# Fitting a nanobody to an LSDAT domain

A leucine on one of the target's helices sits among the nanobody's aromatic and aliphatic side chains, with charged residues nearby along the helical surface. The target is an LSDAT prokaryote domain-containing protein from Cyanophyceae.

Target sequence: MKKFFSLSFPSGQTADAVQVDDFVNLPTALHDLGFQGSRPLLVLVGGASKVSEADLARLSLLFVEIIAPLVEELNADVVDGGTNAGVMKMMGQARRDINGTFSLIGVAAVGTVTLPNAVPTSSNTEALEPHHTHFVLVPGFNWGDESPWQARIASLLAKEAPSVTLLINGGEIALVDVMQNLKVGRTIVVIAGSGRLADEIAFARNHPESEAREKVAEVAGQSNLLLFDLSQPMSELAKLLRQQLTK

Starting nanobody: ELQLVESGGGLVQAGGSLTVSCAASGFTFSDMVMGWSRQAPGKERELVAMIKRSGKTKYADTVEGRFTISRDNAKNTLYLQMNSLKPEDTAMYYCVAFDIDTEGGNLDIKIYWGQGTQVTVSG

Predicted structure:
Amino acid sequence: MKKFFSLSFPSGQTADAVQVDDFVNLPTALHDLGFQGSRPLLVLVGGASKVSEADLARLSLLFVEIIAPLVEELNADVVDGGTNAGVMKMMGQARRDINGTFSLIGVAAVGTVTLPNAVPTSSNTEALEPHHTHFVLVPGFNWGDESPWQARIASLLAKEAPSVTLLINGGEIALVDVMQNLKVGRTIVVIAGSGRLADEIAFARNHPESEAREKVAEVAGQSNLLLFDLSQPMSELAKLLRQQLTK
Amino acid sequence: ELQLVESGGGLVQAGGSLTVSCAASGFTFSDMVMGWSRQAPGKERELVAMIKRSGKTKYADTVEGRFTISRDNAKNTLYLQMNSLKPEDTAMYYCVAFDIDTEGGNLDIKIYWGQGTQVTVSG
């Protein structure tokens, strides 16, 4: 079953949305949502918790100066979790700030989010990010239920076009997201220095003898995992992402 | 309302020194994280220095040891002292202010840019 609708945010933005209940309907749902060709695609995974104000400033510039402009230049799509928090909020704000036209697609479990102008279904839901252009609502009531859907939707949108996943910060849900993206063969670029999961993975990668927990060690050992250190010039990240999105 | 106005750019010989400054108005300067970014011809903008509300500083590797950022909260002015200048330091230098609000688990970052001041290092 597919259910199409529009979202209107109090701030004046609108988005096109579809709610799906199985994987079989995804290709036609994405087509009918307006995704009929293929474009390079960035998957954004992570968070922004426990980050110093200097690193928050650097991350905000990373989104506004590097990520959003590059996506716009390449006419790429962006897929993330679509909630009004962390890096998803930074991405939405960056799209607004550059007056971007690229599609920004949020994939969220229906039971974990509160739609605009709706009453929260529980105290544990998050609002949708108002500068996202599209939403795909998938089955689930727990954070992480959307992870296999997000990875598959990204592959269905990209088709034969290149795609890459960018990991910034992140917690346990982000680890599930990274593993789902690796499972479909998508390269992960990890922003070392952005805190939490990203730093845990970067440390394990640089210290293969370390006693990293099992799933982190598994991720750190993947041949399609690349590190970018946040202390390096941001122009070098632009080159890396362009290479991944134009290969 | 919020304004950042840079000054002090100019032509300088390689090995020389220059100070650029940024006058801020229309907001509470002491509440901002401040920085300097530069854009060389044909390149993307590069954040070269930041100074936190506490006064602690961070530098890009390309300028560390040569550049010094400082702030005067009483005068609402940000400074960048540039020493041992090289031709590759030639760029438009922009003042940037970050209004970072993390209270109550919120993450709200607003970025304000100046118009820039040109620094040209001949060598």

Every structure and effect described here comes from a computer prediction of the complex, not from measurement. Residues are numbered sequentially along each chain, without an antibody numbering scheme. Each variant is built on and compared with the baseline, the best design so far.

## 1. F29V

The binder's Phe29, in CDR1, has no steady contact with the target. Does a smaller valine there matter?

Result: The mutation is predicted to be helpful and enters the baseline. Val29 makes no steady contact either, but the binder's Glu44 now touches target Ser235, and its Asp108 hydrogen-bonds to target Gln93. Any benefit is probably indirect.

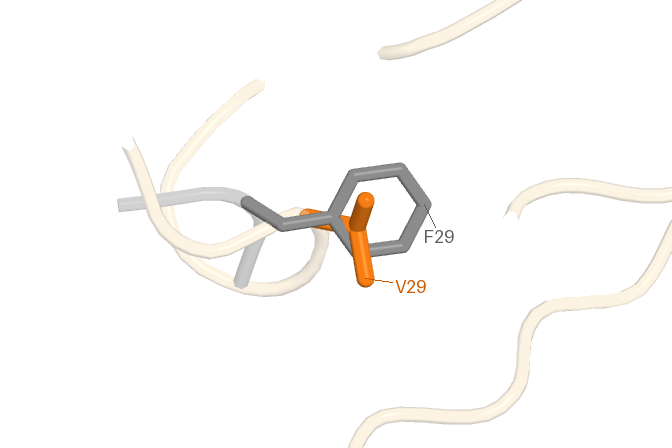
F29V, with no target residue near enough to draw; close-ups show old side chains in gray, new ones in orange and target residues in blue. Here and below, any dashes link polar atoms that lie close in one sampled model; the text follows the consensus of the predictions, so the two can differ.

## 2. I100L

Ile100, in the binder's CDR3, rests against target Glu53, Leu56 and Ala57. What happens with its isomer, leucine?

Result: This variant is expected to be a weaker binder and is dropped. Leu100 keeps Glu53 and Leu56 but loses Ala57, suggesting that a branch close to the backbone fits this spot better.

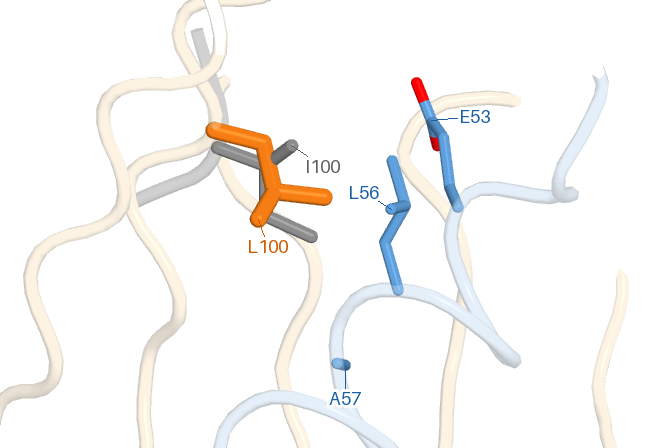
I100L beside target Glu53, Leu56 and Ala57.

## 3. I109L

CDR3's Ile109 lies against target Leu56 and Ser60. How does the same swap fare here?

Result: The predicted effect is strongly negative, and Ile109 stays. The nanobody can no longer be placed reliably on the target. Since both residues are hydrophobic and equal in size, shape is the likely issue.

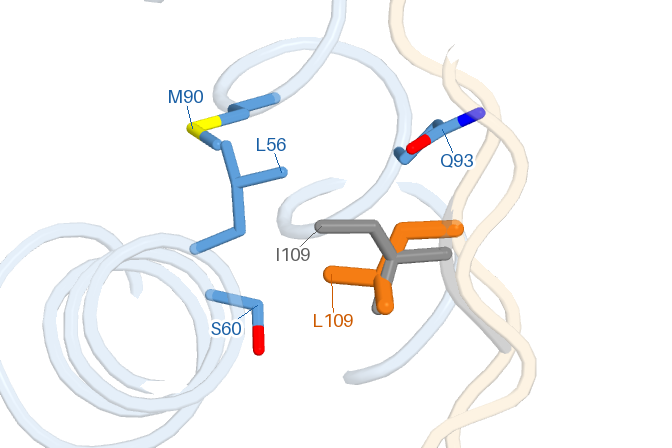
I109L with target Leu56, Ser60, Met90 and Gln93.

## 4. F98L

The ring of CDR3's Phe98 covers target Ala57 and Leu61. What if leucine takes its place?

Result: The mutation is predicted to be very harmful and is discarded. No dependable binding arrangement emerges. Leucine may be too small to cover the surface that the flat ring spans.

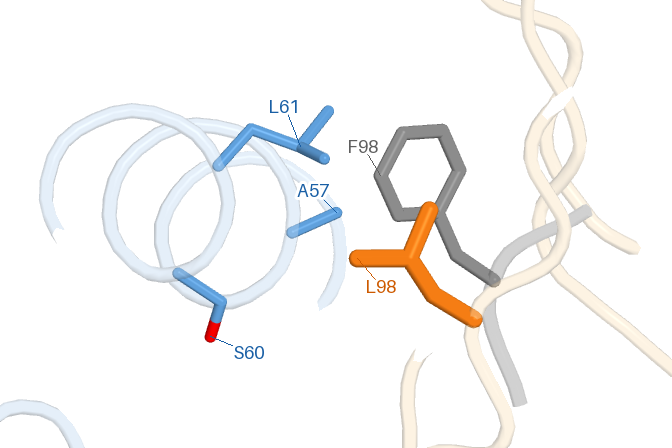
F98L near target Ala57, Ser60 and Leu61.

## 5. L107D

Leu107 in CDR3 contacts target Leu56, Gly86 and Met90, and its backbone hydrogen-bonds to target Lys89. What does aspartate do here?

Result: A much weaker binder is expected, with no trustworthy model of the complex, so Leu107 remains. Burying a carboxylate in this largely nonpolar patch would probably strip it of water with little in return.

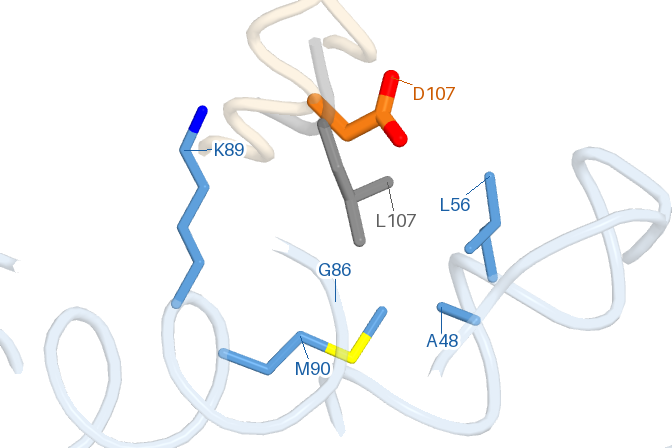
L107D among target Ala48, Leu56, Gly86, Lys89 and Met90.

## 6. R53K and D101N

The binder's Arg53, in CDR2, forms a salt bridge and a backbone hydrogen bond with target Glu53, while CDR3's Asp101 has no steady contact. What follows when they become lysine and asparagine?

Result: The predicted effect is positive, and both mutations are carried forward. Lys53 keeps the salt bridge and leans on Glu53 without the hydrogen bond, and Asn101 remains unengaged. The contacts gained in variant 1 disappear, as does that between binder Ile111 and target Val64. These changes do not explain the gain, and neither mutation can be credited alone.

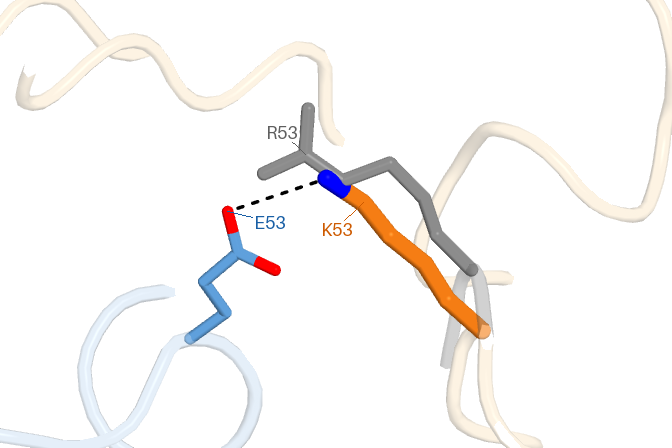
R53K next to target Glu53.

## 7. K53F and I111L

The binder's Lys53 pairs with target Glu53, and CDR3's Ile111 sits on target Ser60 and Leu61. How do phenylalanine and leucine, respectively, compare?

Result: Together they are predicted to be very harmful, and neither is kept. The nanobody's placement becomes uncertain. Phenylalanine cannot form the salt bridge and leucine changes the shape presented to the helix, so either or both could be responsible.

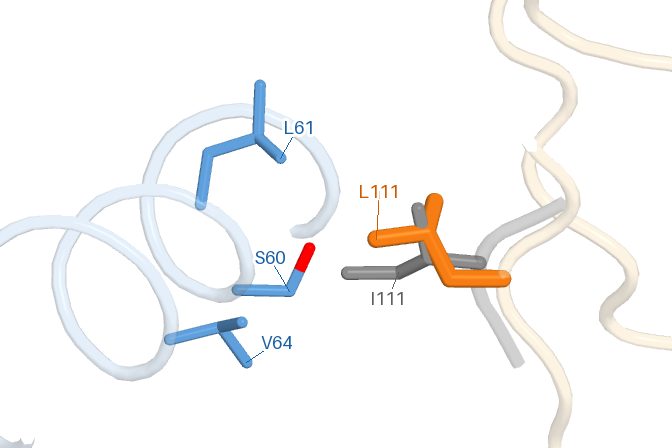
I111L, laid onto the earlier design's pose, with target Ser60, Leu61 and Val64.

## 8. L107I

The side chain of the binder's Leu107 meets target Leu56, Gly86 and Met90. What changes with isoleucine?

Result: The mutation is predicted to be harmless but brings no clear gain, so the baseline keeps leucine. Ile107 trades Gly86 and Met90 for target Ala48 while retaining Leu56 and the backbone bond to Lys89. Binder Met50 also reaches target Ala57, and Asp108 regains its bond to target Gln93. Set beside L107D, this suggests that nonpolar character matters more here than exact shape.

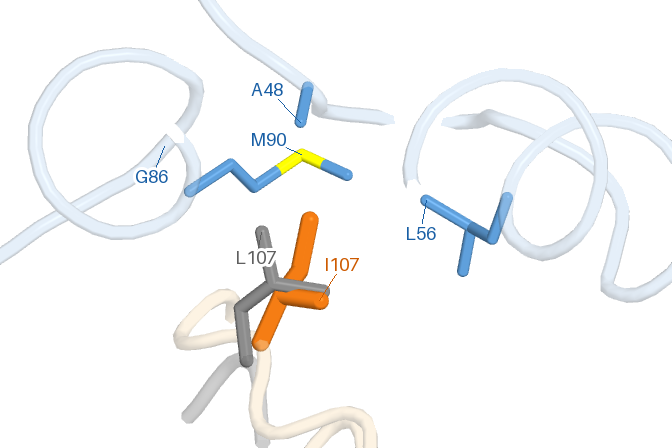
L107I with target Ala48, Leu56, Gly86 and Met90.

## 9. V33A and I100H

CDR1's Val33 touches target Glu53, and CDR3's Ile100 touches Glu53, Leu56 and Ala57. What if the first shrinks to alanine and the second becomes histidine?

Result: The variant is expected to bind far more weakly and is set aside. Its contacts cannot be modelled with confidence. Alanine offers less surface and histidine brings a polar ring to an aliphatic position, but their contributions cannot be separated.

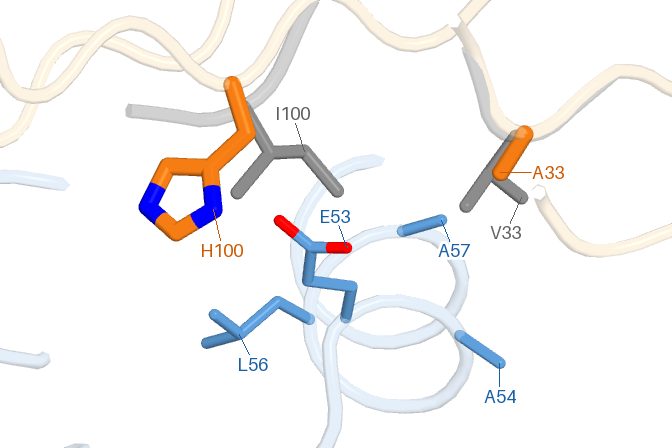
V33A and I100H, laid onto the earlier design's pose, with target Glu53, Ala54, Leu56 and Ala57.

## 10. T102I and D108Y

In CDR3, Thr102 grazes target Leu56 and Asp108 only just reaches target Gln93. What comes of the bulkier isoleucine and tyrosine?

Result: The predicted effect is sharply negative, leaving the baseline unchanged. Ile102 still only brushes Leu56, Tyr108 finds no steady partner, and binder Leu107 loses target Gly86. Such small shifts hardly explain the drop, which could stem from either mutation.

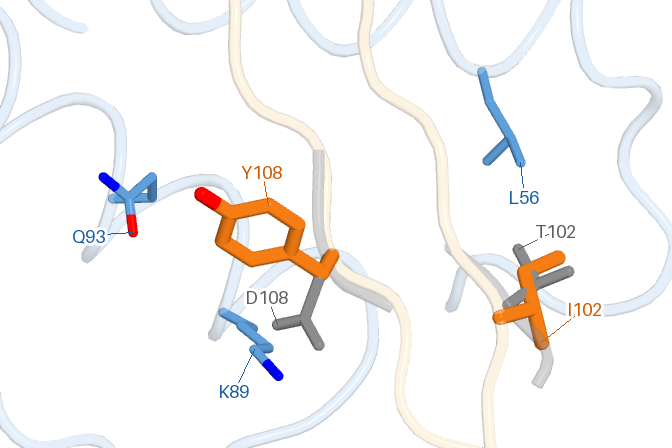
T102I and D108Y near target Leu56, Lys89 and Gln93.

## 11. K52E

Lys52 in CDR2 lies against target Ala54. What does reversing its charge do?

Result: Glutamate is predicted to be helpful and joins the baseline. Glu52 still touches Ala54, and binder Ile111 recovers target Val64. No new salt bridge appears, so the cause is unclear, though less positive charge near the binder's own Lys53 and Lys58 may help.

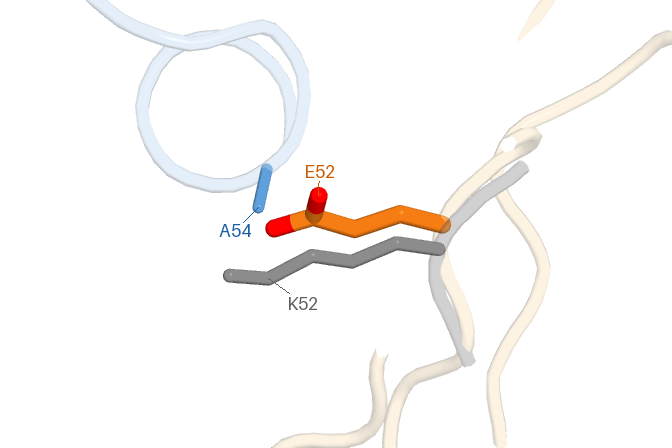
K52E beside target Ala54.

## 12. I109M

The binder's Ile109 contacts target Leu56 and Ser60. How does a longer, unbranched methionine fare?

Result: Weaker binding is expected, so isoleucine stays. Met109 keeps both contacts, but binder Leu107 loses target Leu56, Gly86 and Met90. Binder Glu52 gains a hydrogen bond to the backbone of target Ala54, yet also presses against the like-charged Glu53. Together with I109L, this suggests that isoleucine's shape helps seat the surrounding loop.

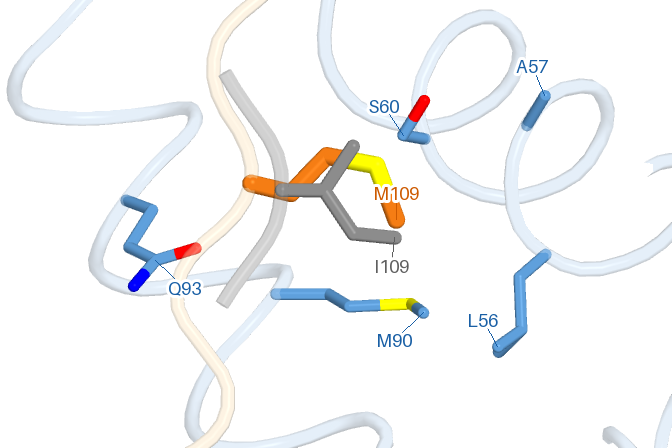
I109M with target Leu56, Ala57, Ser60, Met90 and Gln93.

## 13. K58T

CDR2's Lys58 touches target Ala54, forms a salt bridge with target Asp55 and lies close to the like-charged target Arg58. What happens with a short, neutral threonine?

Result: The predicted effect is positive, and the mutation is kept. Thr58 gives up Ala54 and Asp55 but hydrogen-bonds to Arg58, while target Ala57 gains binder Met50 and loses binder Ile100. Replacing a repulsion with a hydrogen bond seems to outweigh the lost salt bridge.

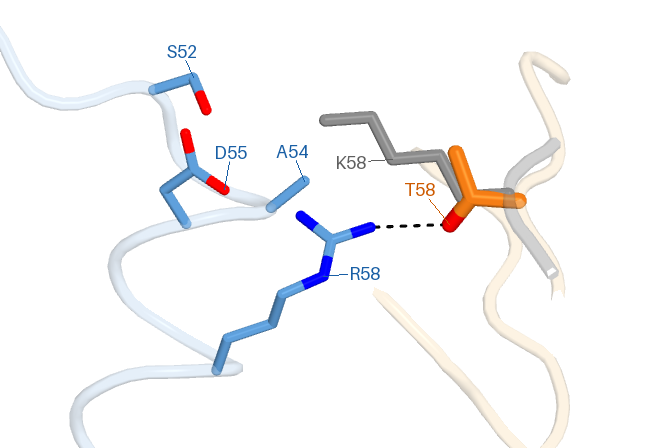
K58T among target Ser52, Ala54, Asp55 and Arg58.

## 14. I111S

The binder's Ile111 spans target Ser60, Leu61 and Val64. What does a small, polar serine do in its place?

Result: The mutation is predicted to be severely harmful and is rejected. Ser111 holds no steady contact, and binder Leu107 loses its backbone bond to target Lys89. Nonpolar bulk here probably helps anchor CDR3.

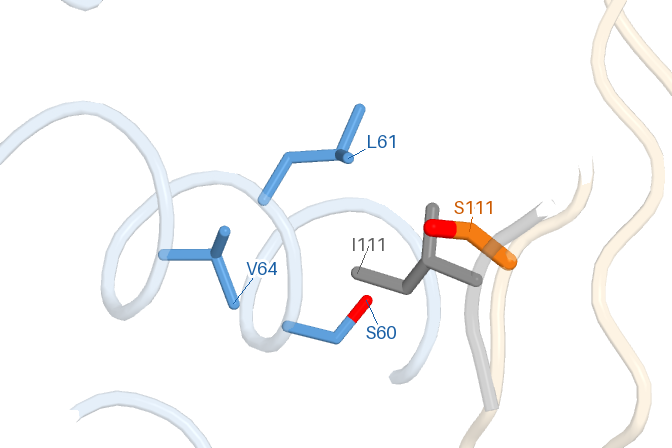
I111S facing target Ser60, Leu61 and Val64.

## 15. V33T

CDR1's Val33 rests on target Glu53. What if threonine replaces it, exchanging a methyl group for a hydroxyl?

Result: The variant is expected to be a weaker binder, so valine remains. Thr33 does hydrogen-bond to Glu53, but the bond may not repay the cost of taking the hydroxyl out of water.

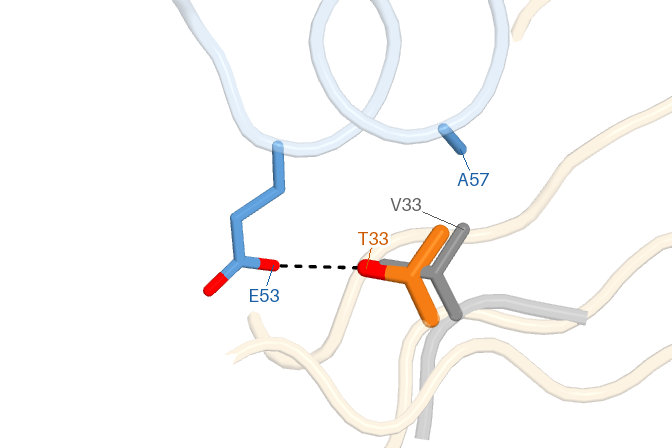
V33T near target Glu53 and Ala57.

## Which design comes out ahead?

Variant 13 does, carrying F29V, K52E, R53K, K58T and D101N. It is expected to be a far stronger binder than the starting nanobody, and its interface is predicted with confidence.

Final sequence: ELQLVESGGGLVQAGGSLTVSCAASGFTVSDMVMGWSRQAPGKERELVAMIEKSGKTTYADTVEGRFTISRDNAKNTLYLQMNSLKPEDTAMYYCVAFDINTEGGNLDIKIYWGQGTQVTVSG

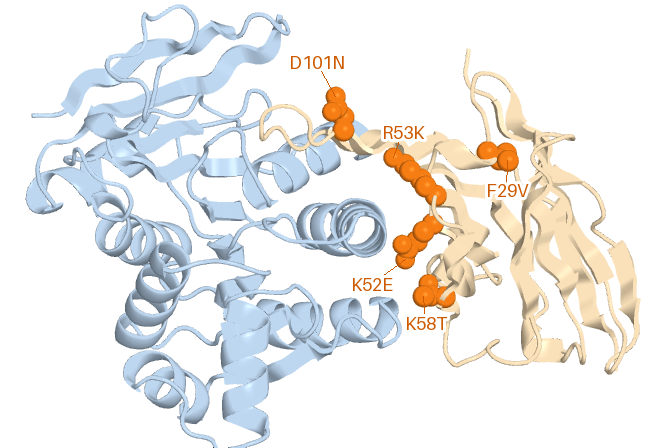
The final complex, with the target in pale blue, the binder in pale orange and side chains that differ from the start as orange spheres.

## What does this target want from a binder?

The predictions favor a hydrophobic CDR3 laid along target Leu56, Ala57, Ser60, Leu61 and Val64. On the binder, that means phenylalanine at 98, isoleucine at 100, 109 and 111, and either leucine or isoleucine at 107, whose backbone bonds to target Lys89. Framework Leu47 and Trp113 also cover target Leu61, and Arg45 pairs with target Glu65, though no variant tests them.

Around the charged part of the site, the favored binder has a nonpolar Val33 and a positive Lys53 against target Glu53, glutamate at 52, and a neutral, hydrogen-bonding Thr58 facing target Arg58.

The predictions argue against a negative charge at binder position 107, smaller side chains at 98 or 111, and a hydroxyl at 33. At 100 and 109, they disfavor even the conservative step from isoleucine to leucine.